The target was Immunity protein 27 of a polymorphic toxin system.

Target sequence: MKFNIELKSDENLLIGSWKMDGGKVVVDEVCERIEKLKDNYLKKVTVDKSGWEILYQDPKDKRYWLLFYSNSEYHGGSAPTLKMITQTEVTEKFGLLK

Starting minibinder sequence: DKVEELEEELEEVEYLLKYFIKEFIDFKERLKNIEKFIKEAKKEGDDEAAKKYKKRYKQGKKYLKDVEEAIKELEKEYKKLKKKKKKQ

Predicted starting complex, target first:
């Protein structure tokens, strides 16, 4: 249970990670935080045609956040990534929202 | 207390199971949508879109397989912990 489910003004990238280590499943705190943010704080704006990338907006500071699953060679394969993107990037990926 | 420690471990495994089952359900639905868009792209002759969605499909299938394996391992751990608790 986390008391602070908001994004700080200096945060711009959350990269989750989980893996199987010797038959044990290990999920990092960032994966759990991303889940809580998308379920309880961020406002879903739209999704790309394939449903692979999801656009969220922070209700307080109006920043845009892109949720996607990159195939990172960092640790154990694909995991959720939440990345702040600019209005220009939003328009390029999703078209004009208003 | 050994019973209390086993109960805490069971709660953690239950939490992780819920996390991965939700991921499994979500991604299974995403893969169905991607399959539909691959068919649509091919029907329209849009080879670049079809290639893009096929790449996403492969990535999603790999992730779903990894999630499925995580669920299986967590179920094994759950059964082990339940047996240990029962013997206490």
């Amino acid at each position: 249970m986390k008391f602070n489910i908001e994004l700080k003004s200096d945060e711009n990238l959350l990269i989750g990670s989980w893996k199987m280590d010797g038959g044990k499943v290990v999920v990092d705190e960032v994966c759990e935080r991303i889940e809580k943010l998308k379920d309880n704080y961020l406002k879903k704006v739209t999704v790309d045609k394939s449903g692979w990338e999801i656009l969220y907006q922070d209700p307080k500071d109006k920043r845009y956040w892109l949720l996607f699953y990159s195939n990172s060679e960092y640790h154990g394969g694909s995991a959720p990534t939440l990345k702040m993107i600019t209005q220009t990037e939003v328009t390029e990926k999703f078209g004009l929202l208003k | 207390d050994k019973v209390e420690e086993l109960e805490e471990e069971l709660e953690e495994v239950e939490y992780l199971l819920k996390y991965f089952i939700k991921e499994f359900i979500d991604f299974k639905e995403r893969l169905k949508n991607i399959e539909k868009f691959i068919k649509e792209a091919k029907k329209e002759g849009d080879d670049e879109a079809a290639k893009k969605y096929k790449k996403r499909y492969k990535q999603g299938k790999k992730y779903l397989k990894d999630v499925e394996e995580a669920i299986k391992e967590l179920e094994k751990e759950y059964k082990k912990l339940k047996k240990k608790k029962k013997k206490q």

Binding was never measured; all structures and outcomes described here are computed predictions.

Introduced together into the starting binder, Y19V, F20L, Y53H and R56N were a large setback for predicted binding. On the binder's first helix, Y19 had rested against target E35, and F20 against target W18, V25 and V27. On the second, Y53 had touched target S50, while R56 had engaged target D48, S50 and W52. The variant could not be placed reliably on the target. Shrinking these side chains may have removed too much contact surface, but no single mutation could be blamed.

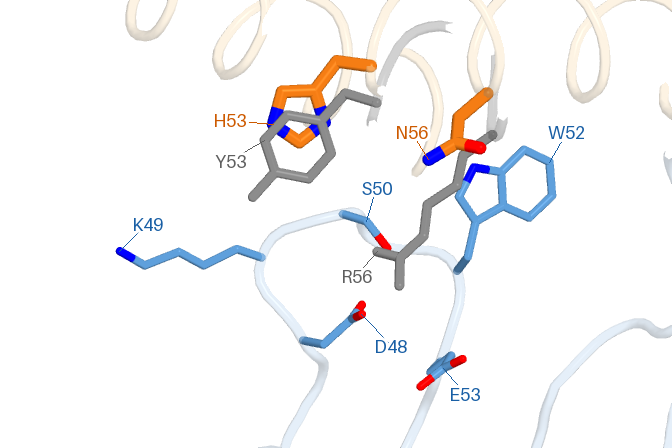
Binder mutations R56N and Y53H, with old side chains in gray and new ones in orange, beside target D48, S50 and W52 in blue. Dashes in these pictures mark polar contacts in a single prediction; the text follows the consensus of the predictions, so the two can differ.

When it came to R30E, predicted binding got worse than for the starting design. Binder R30 had sat near the like charge of target K38, so a glutamate might have seemed a better match, yet the variant had no dependable bound arrangement. That apparent repulsion was evidently a poor guide to the position, and the contacts left the loss unexplained.

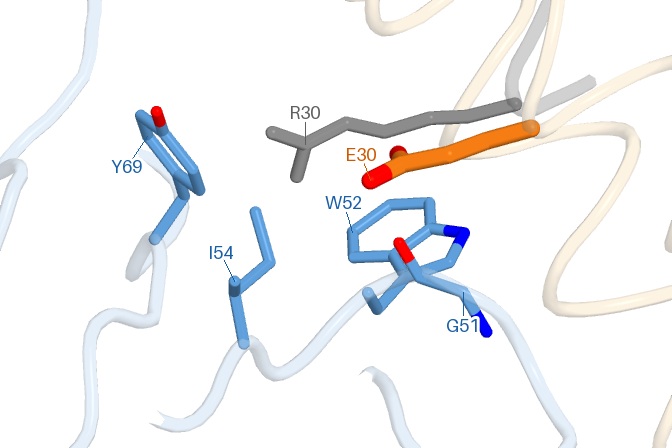
Binder mutation R30E with target G51, W52, I54 and Y69.

The model indicated that Y15H, R56Y and E69T left the interface about as strong as before. Binder H15 kept the packing on target E32 and added a hydrogen bond to it. Y56 still lay against target W52 but lacked the arginine's salt bridge to target D48 and hydrogen bond to target S50, and T69 gave up a marginal contact with target M20. Gains and losses may have cancelled, and the starting design remained the running best.

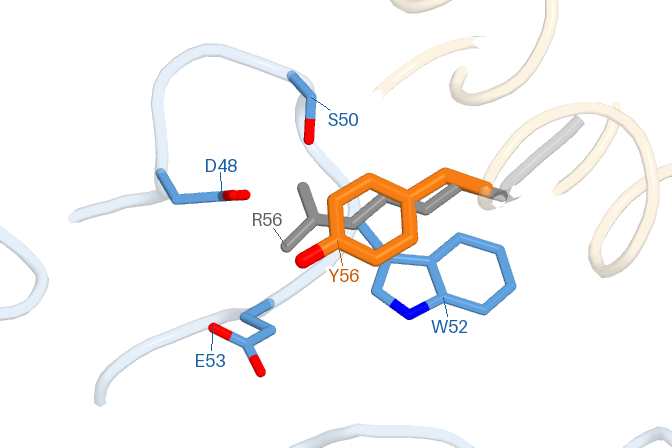
Binder mutation R56Y with target D48, S50, W52 and E53.

Introduced alone, Y63W was an improvement for predicted binding. The tyrosine, on the second helix, had hydrogen-bonded to target W18 and packed against target W18, Y69 and S78. The tryptophan instead spread across target W52, Y69, S70, G77 and S78, with a hydrogen bond to the G77 backbone. Its larger ring probably filled this partly aromatic surface better. Binder R30 also gained contacts with target G51 and W52, although binder R56 lost its salt bridge to target D48. The variant became the running best.

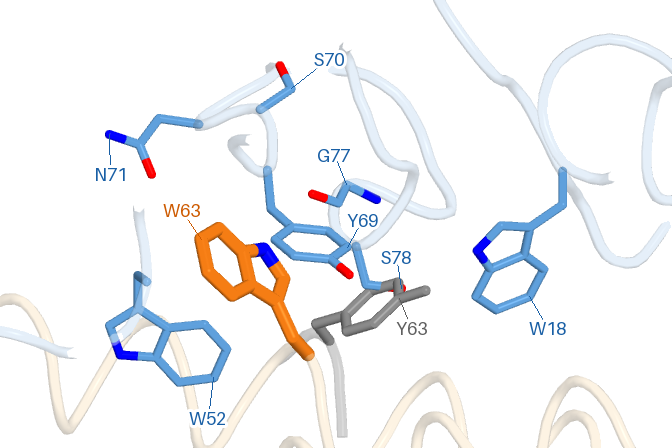
Binder mutation Y63W with target W18, W52, Y69, G77 and S78.

With A70M, predicted binding got much worse. Binder A70 had fitted against target W18 and V25, and with methionine there the model found no convincing complex. The longer side chain may have lacked room, at least with the neighboring residues of this design.

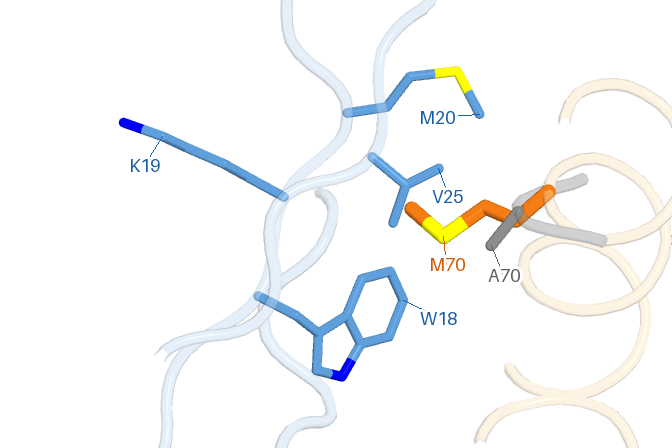
Binder mutation A70M with target W18, M20 and V25.

According to the model, E12S, F20I, W63I and V67Y greatly weakened the interface. Binder E12 had made no lasting contact and V67 had only grazed target S78, whereas F20 had covered target W18, V25 and V27, and W63 the surface around target W52 and Y69. No reliable bound structure emerged. Trading both rings for branched aliphatic side chains was a plausible cause, though crowding by Y67 could not be excluded.

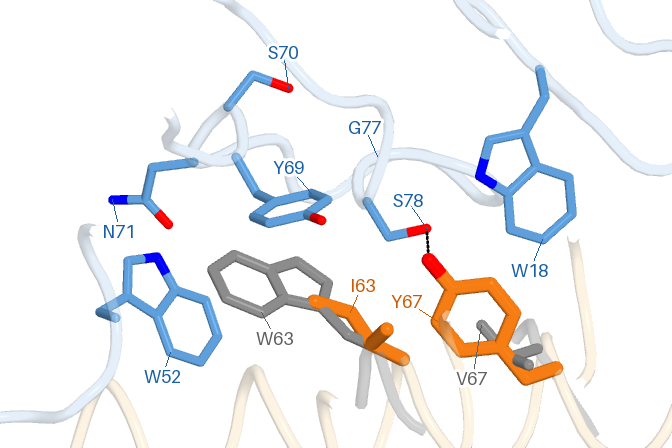
Binder mutations W63I and V67Y with target W18, W52, Y69 and S78.

As a group, L16N, E23Q, R56Y and W63R were an improvement for predicted binding. Binder E23 had been close to the like charge of target E35, and the neutral Q23 hydrogen-bonded to it instead. R63 still packed against target W52, Y69 and S78, and replaced the hydrogen bond to target G77 with bonds to target N71 and S78. N16 stayed on target V27, while Y56 gave up a salt bridge to target E53 and made a backbone hydrogen bond with target W52. Relief of repulsion and arginine's ability to lie along aromatic rings may both have helped, but neither was isolated. All four mutations were carried forward.

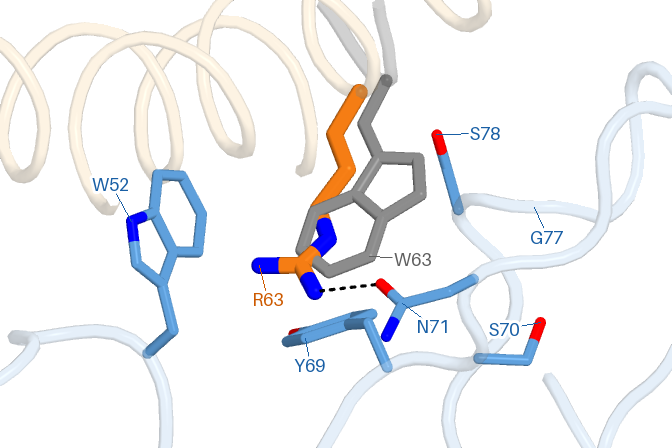
Binder mutation W63R with target W52, Y69, N71 and S78.

When it came to Y15K, F27T and A70M, modelled binding got worse. Binder K15 exchanged a hydrogen bond with target E32 for a salt bridge, and M70 touched target M20 and V25 where alanine had touched W18 and V25. Binder F27 had nestled against target W52, Y69 and S78, but T27 only brushed W52. A small polar residue may have covered these rings poorly, although the methionine could also have contributed.

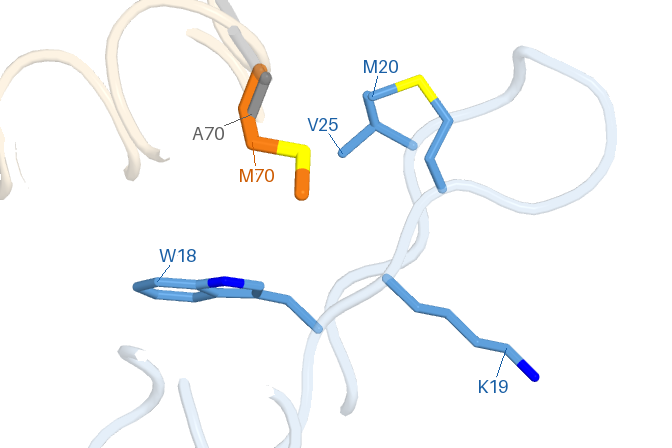
Binder mutation A70M with target W18, K19, M20 and V25.

The model indicated that D66E left the strength of the interface essentially unchanged. The longer acid kept its contact with target W18, reached target G77 and hydrogen-bonded to target S78. Binder R63 meanwhile lost its backbone hydrogen bond with that same serine, so one interaction may simply have replaced another. The mutation was not kept.

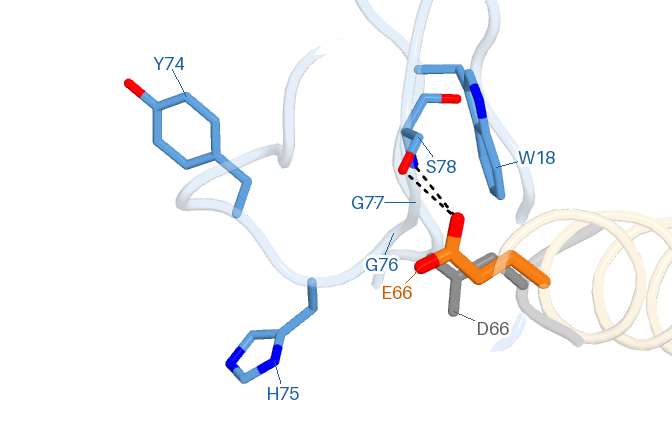
Binder mutation D66E with target W18, G77 and S78.

Introduced into the running best, Y19F, F27M and E73F were a large setback for predicted binding. Binder F19 retained the tyrosine's packing on target V27, C31 and E35, and F73 extended from target M20 onto G23, K24 and V25. M27 stayed on target W52 and Y69 but no longer reached S78, and binder R30 and L31 both came away from target W52. Looser packing around that tryptophan may have mattered, but the contacts did not fully explain so large a drop.

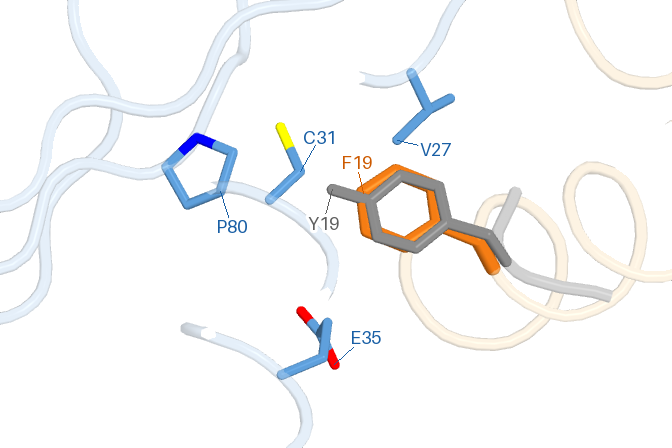
Binder mutation Y19F with target V27, C31, E35 and P80.

With Y15W, F20L, L31V and G60A, predicted binding got much worse. Binder W15 reached target V27 but lost the hydrogen bond to target E32, and L20 kept target W18 and V27 but not V25. V31 fell short of target W52, while A60 came to rest against it. Binder D66 also left target W18. Thinner coverage of the hydrophobic surface may have outweighed new hydrogen bonds from binder N16 and R63 to the target backbone, though the mutations could not be separated.

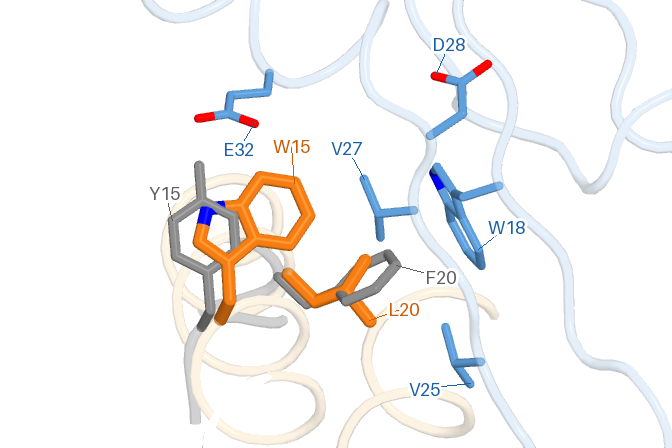
Binder mutations F20L and Y15W with target W18, V25, V27 and E32.

According to the model, F37K, D47K and K52E strengthened the interface. None of the original residues had held a steady contact in the running best, and binder K37 and K47 made none either. Binder E52, however, packed against target K49 and formed a salt bridge with it, and binder Y53 and Y56 also settled against that lysine. The charge reversal at position 52 was the likeliest explanation, although it was not tested alone. The variant became the running best.

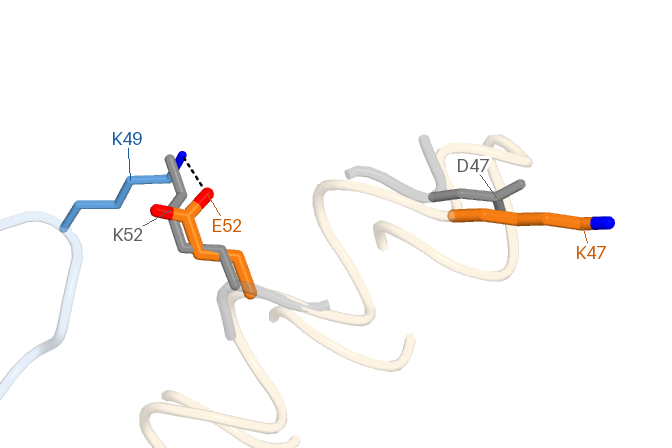
Binder mutations K52E and D47K with target K49.

Together, Y15K, N16L and E69D were a neutral change for predicted binding. Binder K15 replaced the tyrosine's packing and hydrogen bond at target E32 with a salt bridge, and L16 touched target V27 as the asparagine had. The shorter D69 scarcely reached target M20. These positions appeared to accept more than one kind of side chain, and the running best was retained.

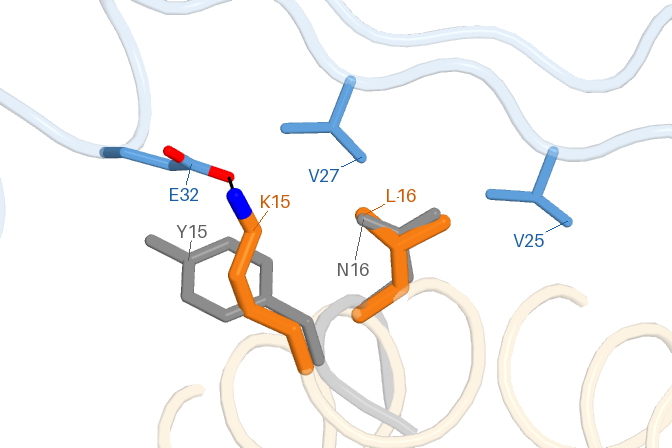
Binder mutations N16L and Y15K with target V25, V27 and E32.

When it came to D66I, A70M and E73V, predicted binding stayed about where it was. Binder I66 kept target W18 and added S78, M70 again moved from target W18 to M20 while keeping V25, and V73 spread from target M20 to G23 and V25. Binder Y19 and V67 gained contacts with target W18. The earlier cost of A70M therefore seemed to depend on its surroundings, which here may have shifted to accommodate it. These mutations were not carried forward.

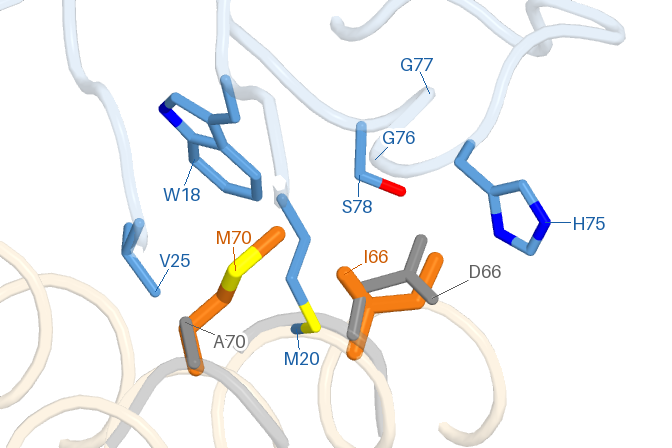
Binder mutations A70M and D66I with target W18, M20, V25 and S78.

The model indicated that F27I, R30P and K79A left the interface about as strong as that of the running best. Binder I27 and P30 both remained on target W52, but I27 lost target Y69 and S78, and P30 lost target I54 and the hydrogen bonds to the target backbone. Position 79 made no steady contact before or after. Removing the positive charge near target K38 may have offset some losses, but the contacts did not clearly explain this tolerance, especially as proline tends to disrupt helices. The variant was not kept.

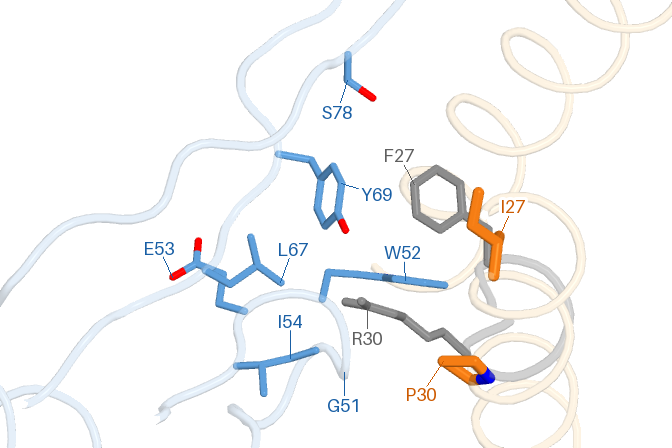
Binder mutations R30P and F27I with target G51, W52, I54, Y69 and S78.

Introduced into the running best, K22E, Y56L and D66N were a setback for predicted binding. Binder K22 had formed salt bridges with target E35 and D39, whereas E22 put a like charge beside E35. L56 kept target S50 but lost K49 and W52, and binder E52 also lost its salt bridge to target K49. N66 stayed on target W18. The loss of charge pairing on both helices was a plausible cause.

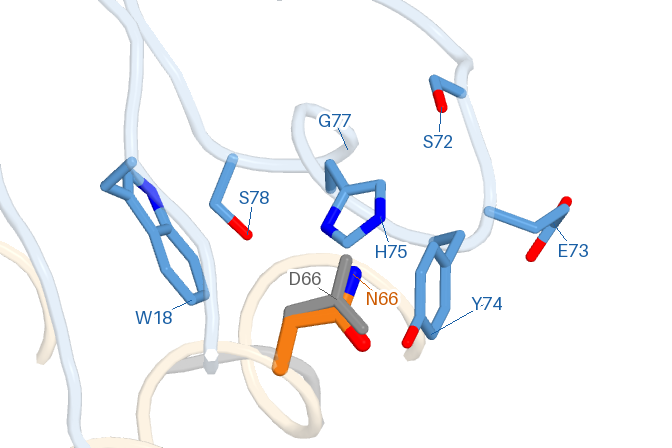
Binder mutation D66N with target W18, G77 and S78.

The best design overall was the variant that added F37K, D47K and K52E to the retained L16N, E23Q, R56Y and Y63R, the last reached by way of tryptophan. Its predicted binding was far better than that of the starting design, and its interface was modelled with confidence.

Final sequence: DKVEELEEELEEVEYNLKYFIKQFIDFKERLKNIEKKIKEAKKEGDKEAAKEYKKYYKQGKKRLKDVEEAIKELEKEYKKLKKKKKKQ

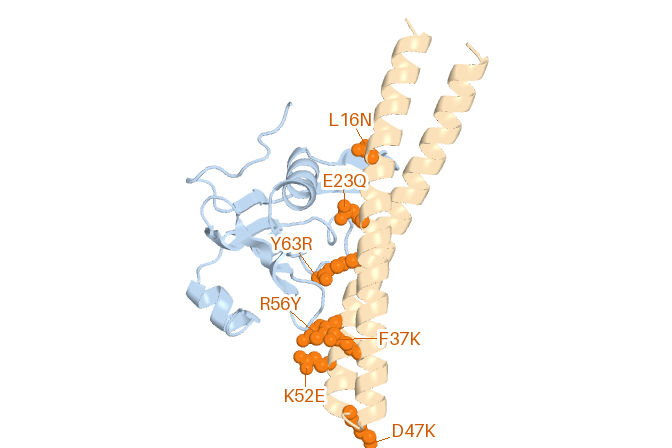
The final complex, with the target in pale blue, the binder in pale orange and side chains that differ from the start as orange spheres.

Overall, the predictions favored a binder that covered two hydrophobic patches and matched the charges around them. At target W18, V25 and V27, the cover came largely from binder Y19 and F20, supported by A70 and L74. Every variant that replaced Y19 or F20 fared much worse, though always alongside other mutations. Alanine was the safer choice at position 70, where methionine was tolerated in only one combination. At target W52 and Y69, the predictions favored a large side chain able to pack and hydrogen-bond at binder position 63, either tryptophan or arginine. A hydrophobic residue at binder position 27 completed this patch, with phenylalanine retained and isoleucine tolerated in one variant.

Around these patches, the favored design paired binder K22 with target E35 and D39, a neutral Q23 with target E35, and binder E52, flanked by Y53 and Y56, with target K49. Binder positions 15, 16, 66 and 69 allowed some variation. The predictions argued against acids at binder positions 22 and 30, and probably 23, against smaller aliphatic replacements at positions 20 and 63, and against assuming that added contacts alone would strengthen binding.